Interviewer: The target is the putative acetyltransferase YvoF, with this sequence: MRRVERHRTEPINSLWFWYKTVNPLRAVFNFIVIYTARFVPFLPLKNSMYRLTGMKVGKNVSIGLMAMFDIFFPELIEIGDNTIIGYNSTILAHEYMVKEWGKGKVVIGKDVTIGTNVTILPGVIIGNGSTVSACSLVNRDVPDYAFVGGIPIKPLK

The starting minibinder is: DIFIFFVKIMAIVIKVALKSDDNDDERQEGLQEFIEALIEFLEQLKESTDDDDRKKIIEEIQEALKRILSAIKNGDKEEAIEIVEKLLNR

This is the structural model for those sequences.
Amino acid sequence: MRRVERHRTEPINSLWFWYKTVNPLRAVFNFIVIYTARFVPFLPLKNSMYRLTGMKVGKNVSIGLMAMFDIFFPELIEIGDNTIIGYNSTILAHEYMVKEWGKGKVVIGKDVTIGTNVTILPGVIIGNGSTVSACSLVNRDVPDYAFVGGIPIKPLK
Amino acid sequence: DIFIFFVKIMAIVIKVALKSDDNDDERQEGLQEFIEALIEFLEQLKESTDDDDRKKIIEEIQEALKRILSAIKNGDKEEAIEIVEKLLNR
């Protein structure tokens, strides 16, 4: 299962209470930086922008254009050295639902290949040297050196 | 002008980071790294442009960023913010 810390809310859907779960000014700052970084092709600058939000980005990480990261809890996202994240992939560290919201750390190891258009849900660990095929939904941990894909992910080798 | 718009967004990011009361060593290091990476990006843009007027504008922005970086390293946030505000008013 995913490691997600959950908090029940009522009487209306949990997103209406987002300003109680994060500092609103910090969330706006994170949004501006992360959204702008989607269009930055120069990798050292792009990586420094993500780090400025509190995201942990290792050495020689390559993040493709249009990738999107959680703006509420970027500090819960960790990307190991030399990892590649493909175009338009989305990494989430939170989820809001009608009766609850949750947050969970995402750890992407070193030497990982994340394909294009991959969605990574909160609370997963993607092991070192693994490969996640394009257009996959990562809803569980990926072992070291595994090759997975699909919606949701399954072993491919 | 897309370039000037981009520079102003970067200046806003620097200004907000400077005004944060969470001035621990890790945040200061991250801001310095960001400014250094921005200077390097601008150097690559300068090398790739043939427009002398654009080159001069890039150099002026780089010099301002270097002065901001120096002020941050000296602990002079007020000087750094003043220079950032000049960038915003370009």

Designer: All structures and outcomes here are computed, and no experiment backs them.

Interviewer: Is the pair V13W and G30F harmful or helpful to the complex?

Designer: Very harmful, by prediction. V13, in the binder's first helix, rests against target F29 and V33, while G30, in the second helix, grazes target L52. With both substitutions, the binder has no reliable placement. Two large rings may crowd the interface, though either could be responsible.

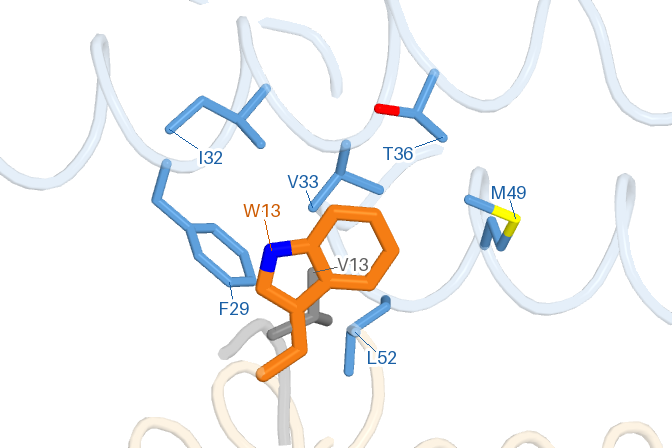
V13W near target F29, V33 and M49, with the old side chain gray, the new one orange and target residues blue. Here and below, any dashes link polar atoms that lie close in one sampled model; some don't hold up in repeat predictions, and the text doesn't count them.

Interviewer: Would V13I with S20R strengthen the binder's grip?

Designer: Yes, the predicted grip strengthens, and this becomes the running best. I13 keeps the contacts with target F29 and V33, and its extra carbon may fill that hydrophobic surface better. In the same helix, S20 has no steady partner, whereas R20 sits near target R26. That like-charge pairing hardly explains a gain, and neither substitution can be credited alone.

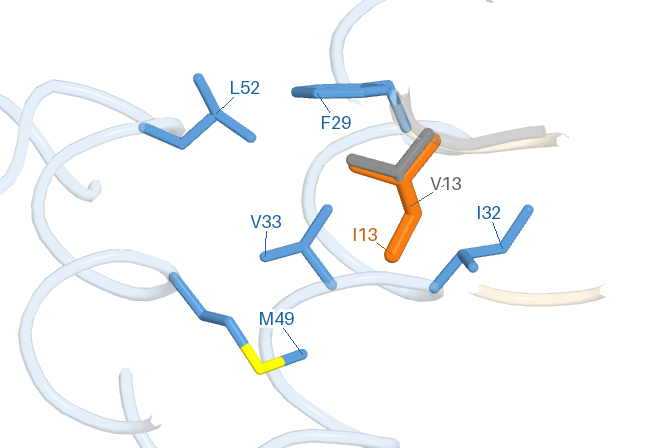
V13I beside target F29, I32 and V33.

Interviewer: After D22N, E40A and L87I, how well does it bind?

Designer: Probably about as well as before, by prediction, so the running best stays. Binder positions 22, in a loop, and 87, in the fourth helix, make no steady target contact either way. In the second helix, A40 touches target F42 just as E40 does, suggesting that this contact needs no charge.

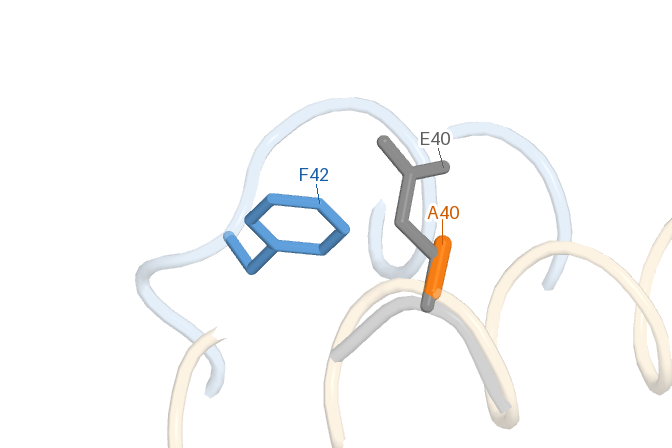
E40A beside target F42.

Interviewer: Where does L38I land relative to the running best?

Designer: Below it, in the predictions. L38, in the binder's second helix, sits against target L45, but I38 only brushes it. Isoleucine is equally large but branches nearer the backbone, so shape seems to matter here as well as hydrophobicity.

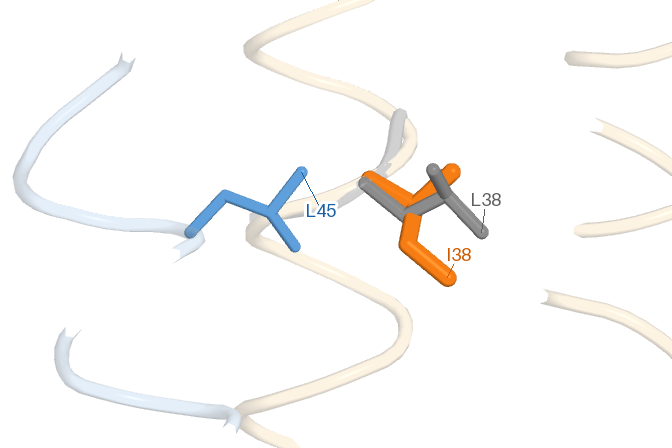
L38I beside target L45.

Interviewer: Could M10Q with L31H boost affinity?

Designer: No, predicted binding drops sharply, and no dependable complex emerges. M10, in the binder's first helix, lightly touches target T36 and M49, and L31, in the second, leans on target L52. Putting more polar groups against this largely oily surface plausibly carries a cost.

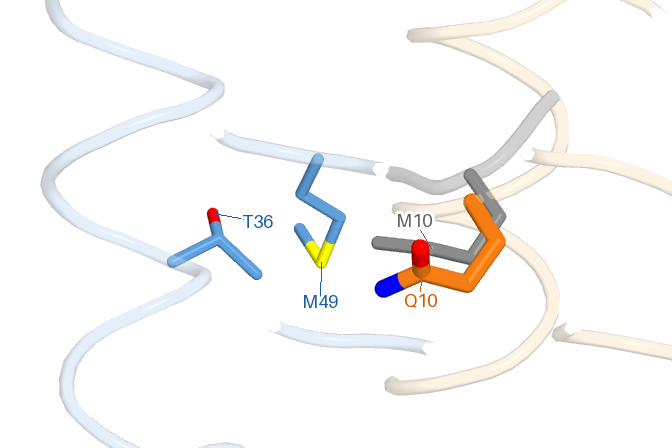
M10Q near target T36 and M49.

Interviewer: Are I9T, R20S and L38M together harmful or helpful?

Designer: Predicted to be very harmful, with the binder's position left uncertain. They alter the first helix's light touch from I9 to target T36, remove the arginine near target R26, and replace the leucine against target L45. Lost hydrophobic fit may contribute, but this step cannot show what R20 alone is worth.

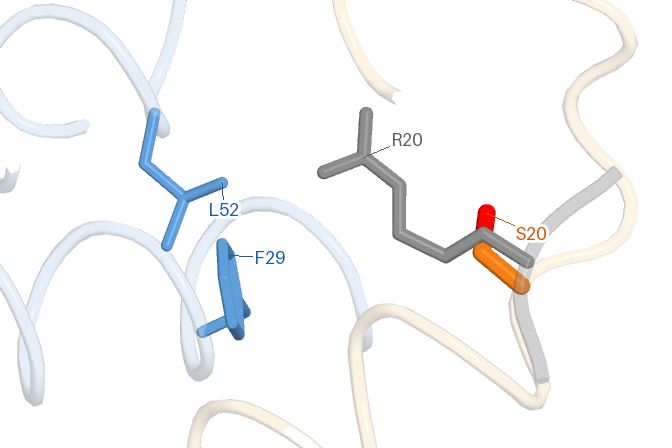
R20S near target F29 and L52.

Interviewer: Would I13L, E33P and A37S tighten the grip?

Designer: No, the modelled grip weakens greatly, and there is no trustworthy pose. In the running best, I13 meets target F29 and V33, E33 skims target S48, and A37 lies against target L45. Proline is a natural suspect, since it would disrupt backbone hydrogen bonding within the binder's second helix, but the other substitutions could also contribute.

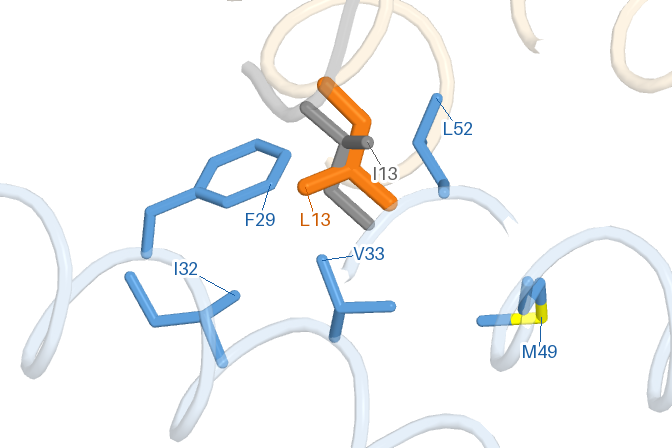
I13L near target F29, I32 and V33.

Interviewer: After I9A, A17I and E40Y, how well does it bind?

Designer: It is expected to bind far less well, as the complex no longer models convincingly. The first helix loses bulk at I9, which grazes target T36, and gains it at A17, which grazes target F29. A large ring also replaces E40 beside target F42. A gap, crowding or both could be the cause.

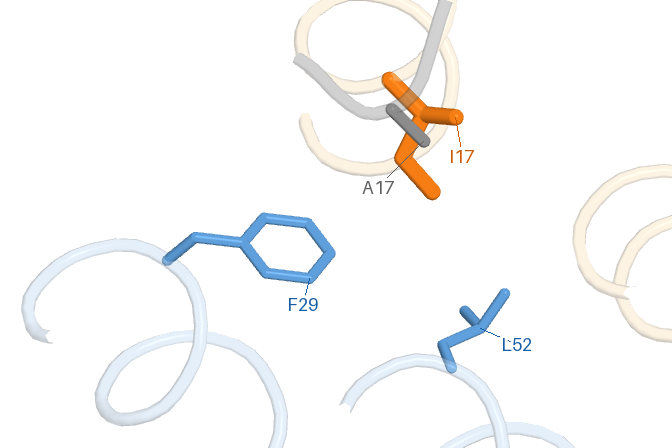
A17I near target F29 and L52.

Interviewer: Where does F6Q land against the running best?

Designer: Far below it, with no reliable predicted placement. F6, in the binder's first helix, only brushes target L45, so that contact hardly explains the size of the loss. The ring may also support the binder's own fold or shield the interface from water, jobs that polar glutamine would do poorly.

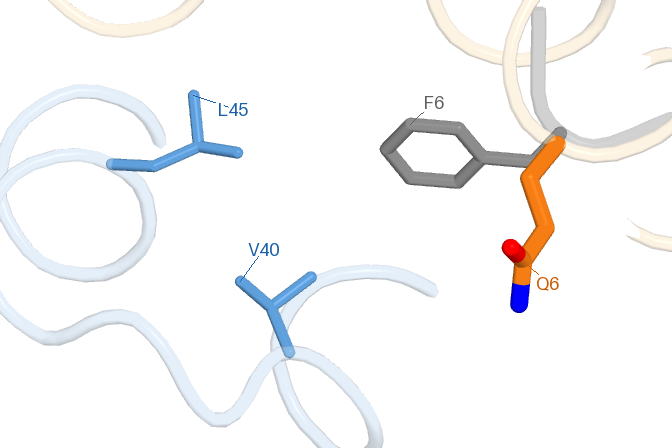
F6Q near target V40 and L45.

Interviewer: Could I13N, E33I and E40D raise affinity?

Designer: No, computed binding falls steeply, and the pose becomes uncertain. N13 would bring an amide to hydrophobic target F29 and V33. Binder position 33 loses its charge near target S48, and position 40 shortens beside target F42. All three new residues also favor helices less, offering another possible cause.

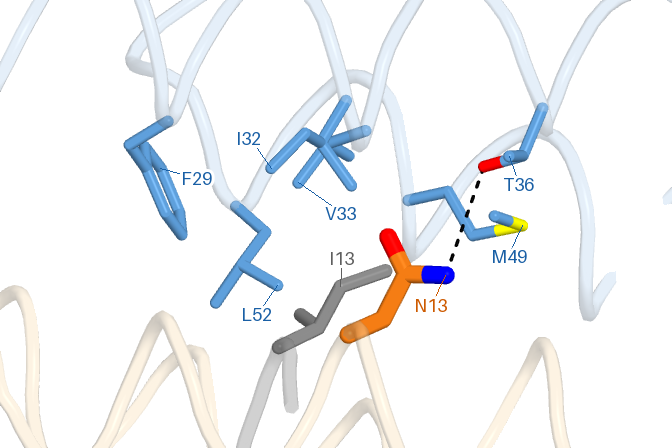
I13N near target F29, V33 and M49.

Interviewer: Is the set F6M, I13V and Q44N harmful or helpful?

Designer: Very harmful in the model, which cannot place the binder convincingly. F6 loses its ring near target L45, I13 shrinks beside target F29 and V33, and Q44, in the second helix, shortens beside target F42. The starting design docks with V13, so valine alone seems an unlikely explanation. Losing F6 would fit the F6Q result.

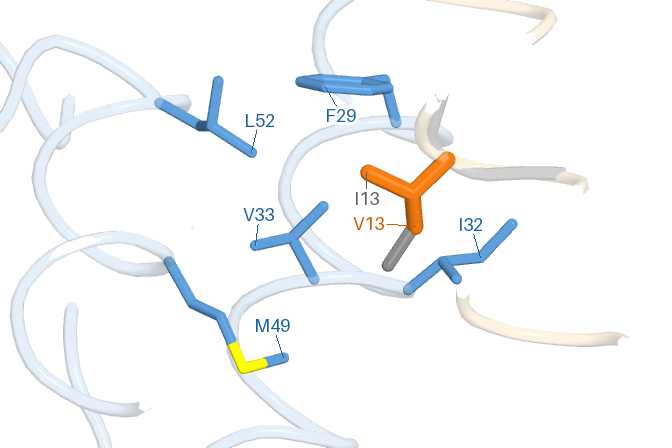
I13V near target F29, I32 and V33.

Interviewer: Would F41Y strengthen the grip?

Designer: Yes, predicted binding improves, and Y41 joins I13 and R20 in the running best. In the binder's second helix, both rings rest against target F42 and L45. Tyrosine's hydroxyl may suit a partly exposed edge, but the unchanged partners leave the gain unexplained. In this model, binder E33 forms a salt bridge with target R51, as does binder D22 with target R26.

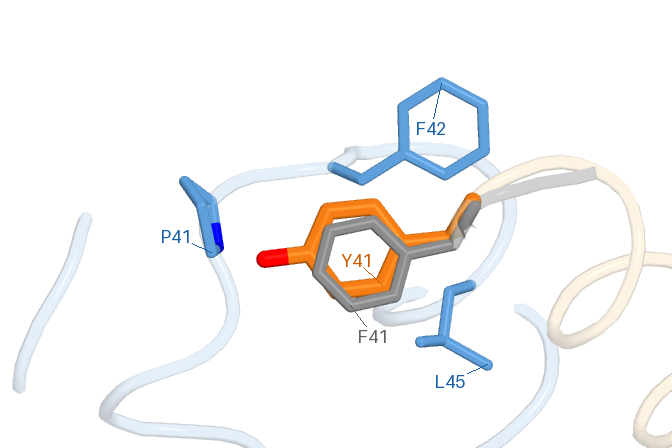
F41Y beside target P41, F42 and L45.

Interviewer: After E33F and E40D, how well does it bind?

Designer: Much less well, the predictions suggest. E33 lies against target S48 and pairs with target R51, while F33 holds no steady contact. D40 still touches target F42, and binder F34 now reaches target S48. The lost salt bridge is a plausible cause, although aspartate's weaker helix preference may contribute.

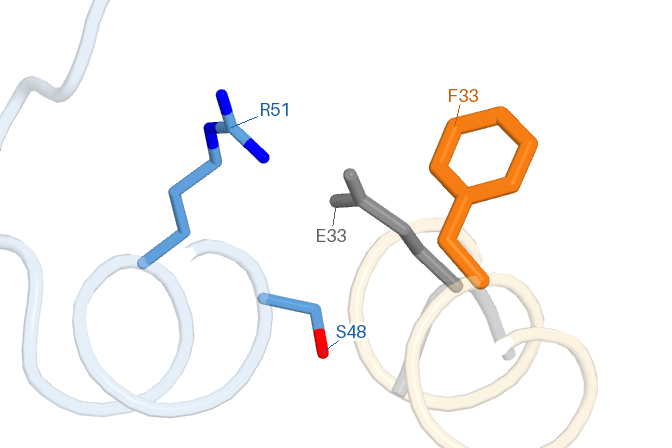
E33F near target S48 and R51.

Interviewer: Where does D22L land relative to the running best?

Designer: On par in the predictions, so it is not kept. The binder's loop gives up its salt bridge to target R26, and leucine finds no steady partner. That bridge appears dispensable, perhaps because exposed charges are already well served by water.

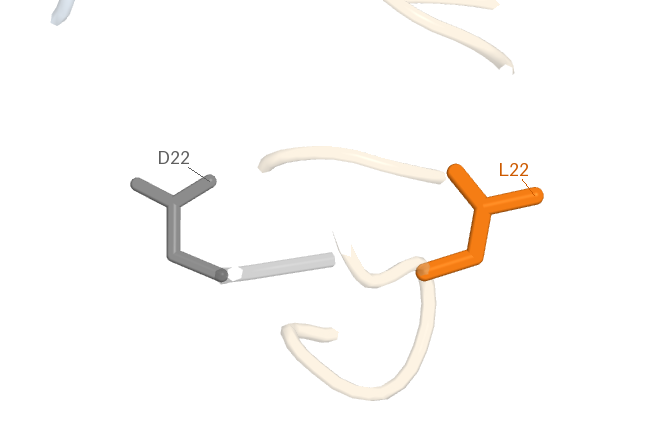
D22L, with the old binder laid onto the new pose and no target residue close enough to draw.

Interviewer: Could I9L, R20H and E40Q boost affinity?

Designer: No, they are predicted to reduce it. L9 keeps the contact with target T36, and Q40 the one with target F42. H20 only grazes target R26, easing the like-charge pairing, and binder R27 gains a hydrogen bond to the backbone of target L52. These contacts look harmless or favorable, so they do not account for the decline.

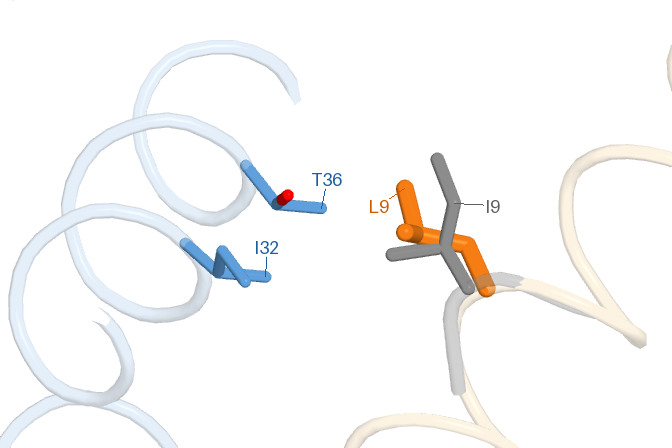
I9L beside target I32 and T36.

Interviewer: Are D22W, G30L and A37N together harmful or helpful?

Designer: Very helpful, by prediction, and all three enter the running best. G30 only skims target L52, whereas L30 lies against target R51, whose long side chain offers a hydrocarbon surface. N37 keeps alanine's contact with target L45, adds target P44, and hydrogen-bonds to both P44's backbone and target S48. Binder F6 also settles against target T36. W22 gives up the bridge to target R26 and gains no steady contact. Better filling and well-matched polar groups along the second helix probably explain the gain, though no substitution is isolated.

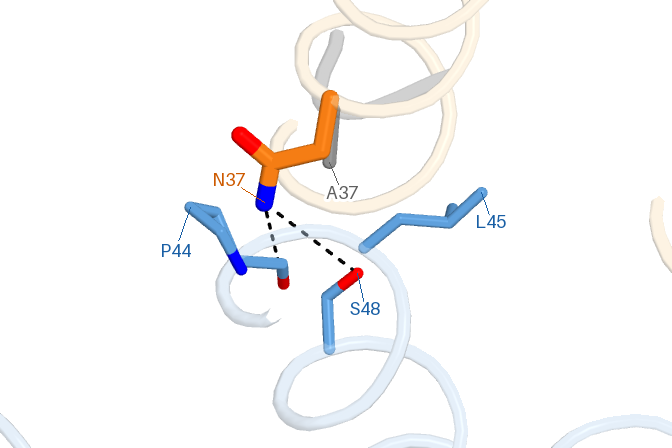
A37N beside target P44, L45 and S48.

Interviewer: Would D25E, Q44M and D52G strengthen the grip?

Designer: No, predicted binding stays roughly where it is, and they are not kept. Binder positions 25 and 52, in the second and third helices, have no steady target contact before or after. M44 meets target F42 as Q44 does, so a similarly long side chain seems to serve, polar or not.

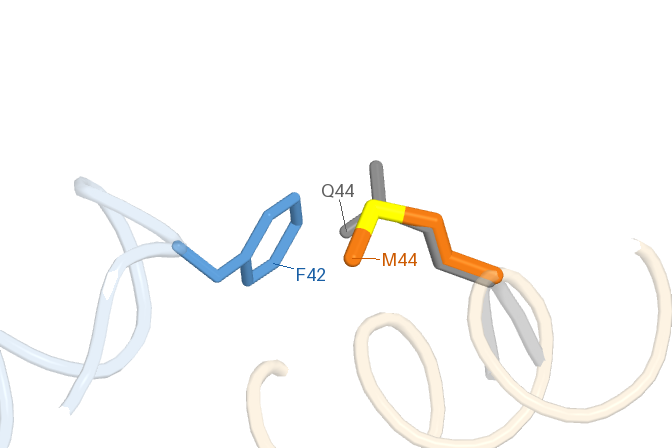
Q44M beside target F42.

Interviewer: After Q28K, E36K and E40A, how well does it bind?

Designer: It is expected to bind about as well as before, leaving the running best unchanged. Binder positions 28 and 36, in the second helix, lack steady target partners with either side chain, and A40 again touches target F42. The added positive charge seems to matter little there.

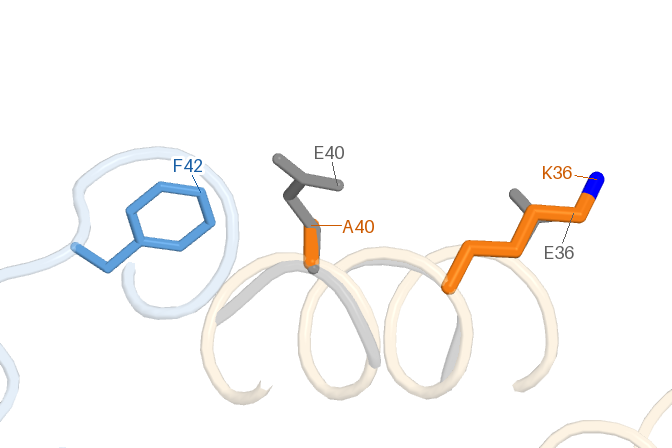
E40A and E36K, with target F42.

Interviewer: Which design is best overall?

Designer: The one carrying V13I, S20R, D22W, G30L, A37N and F41Y. It is predicted to bind far better than the start, with a confidently modelled interface: DIFIFFVKIMAIIIKVALKRDWNDDERQELLQEFIENLIEYLEQLKESTDDDDRKKIIEEIQEALKRILSAIKNGDKEEAIEIVEKLLNR

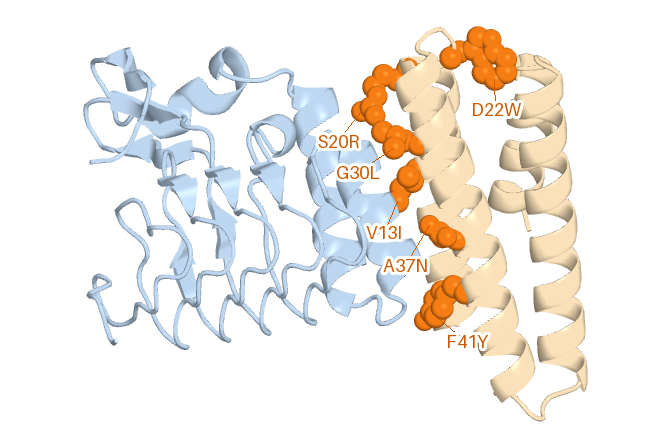
The whole final complex, with the target pale blue, the binder pale orange and side chains that differ from the start as orange spheres.

Interviewer: What does this target want from a binder?

Designer: The predictions favor two helices covering a mostly hydrophobic surface. On the binder's first helix, they favor aromatic F6 against target T36, I13 against target F29, I32 and V33, and V16 against target F29. R20 sits near a like charge, but in the final model it also lies on target F29 and hydrogen-bonds to the backbone of target L52.

On the second helix, hydrophobic F34 covers target L45, M49 and L52, leucine suits position 38 better than isoleucine, and Y41 meets target P41, F42 and L45. Polar groups are favored where they have partners: N37 with target P44 and S48, and E33 with target R51, which L30 also contacts. Binder position 22 looks permissive, while 40 accepts alanine and 44 methionine beside target F42.

The clearest things to avoid are F6Q and L38I. With less certainty, because these come in combinations, the predictions also disfavor polar residues at binder positions 10, 13 and 31, large rings at 13 and 30 together, and replacing E33, whether with proline or a hydrophobic side chain.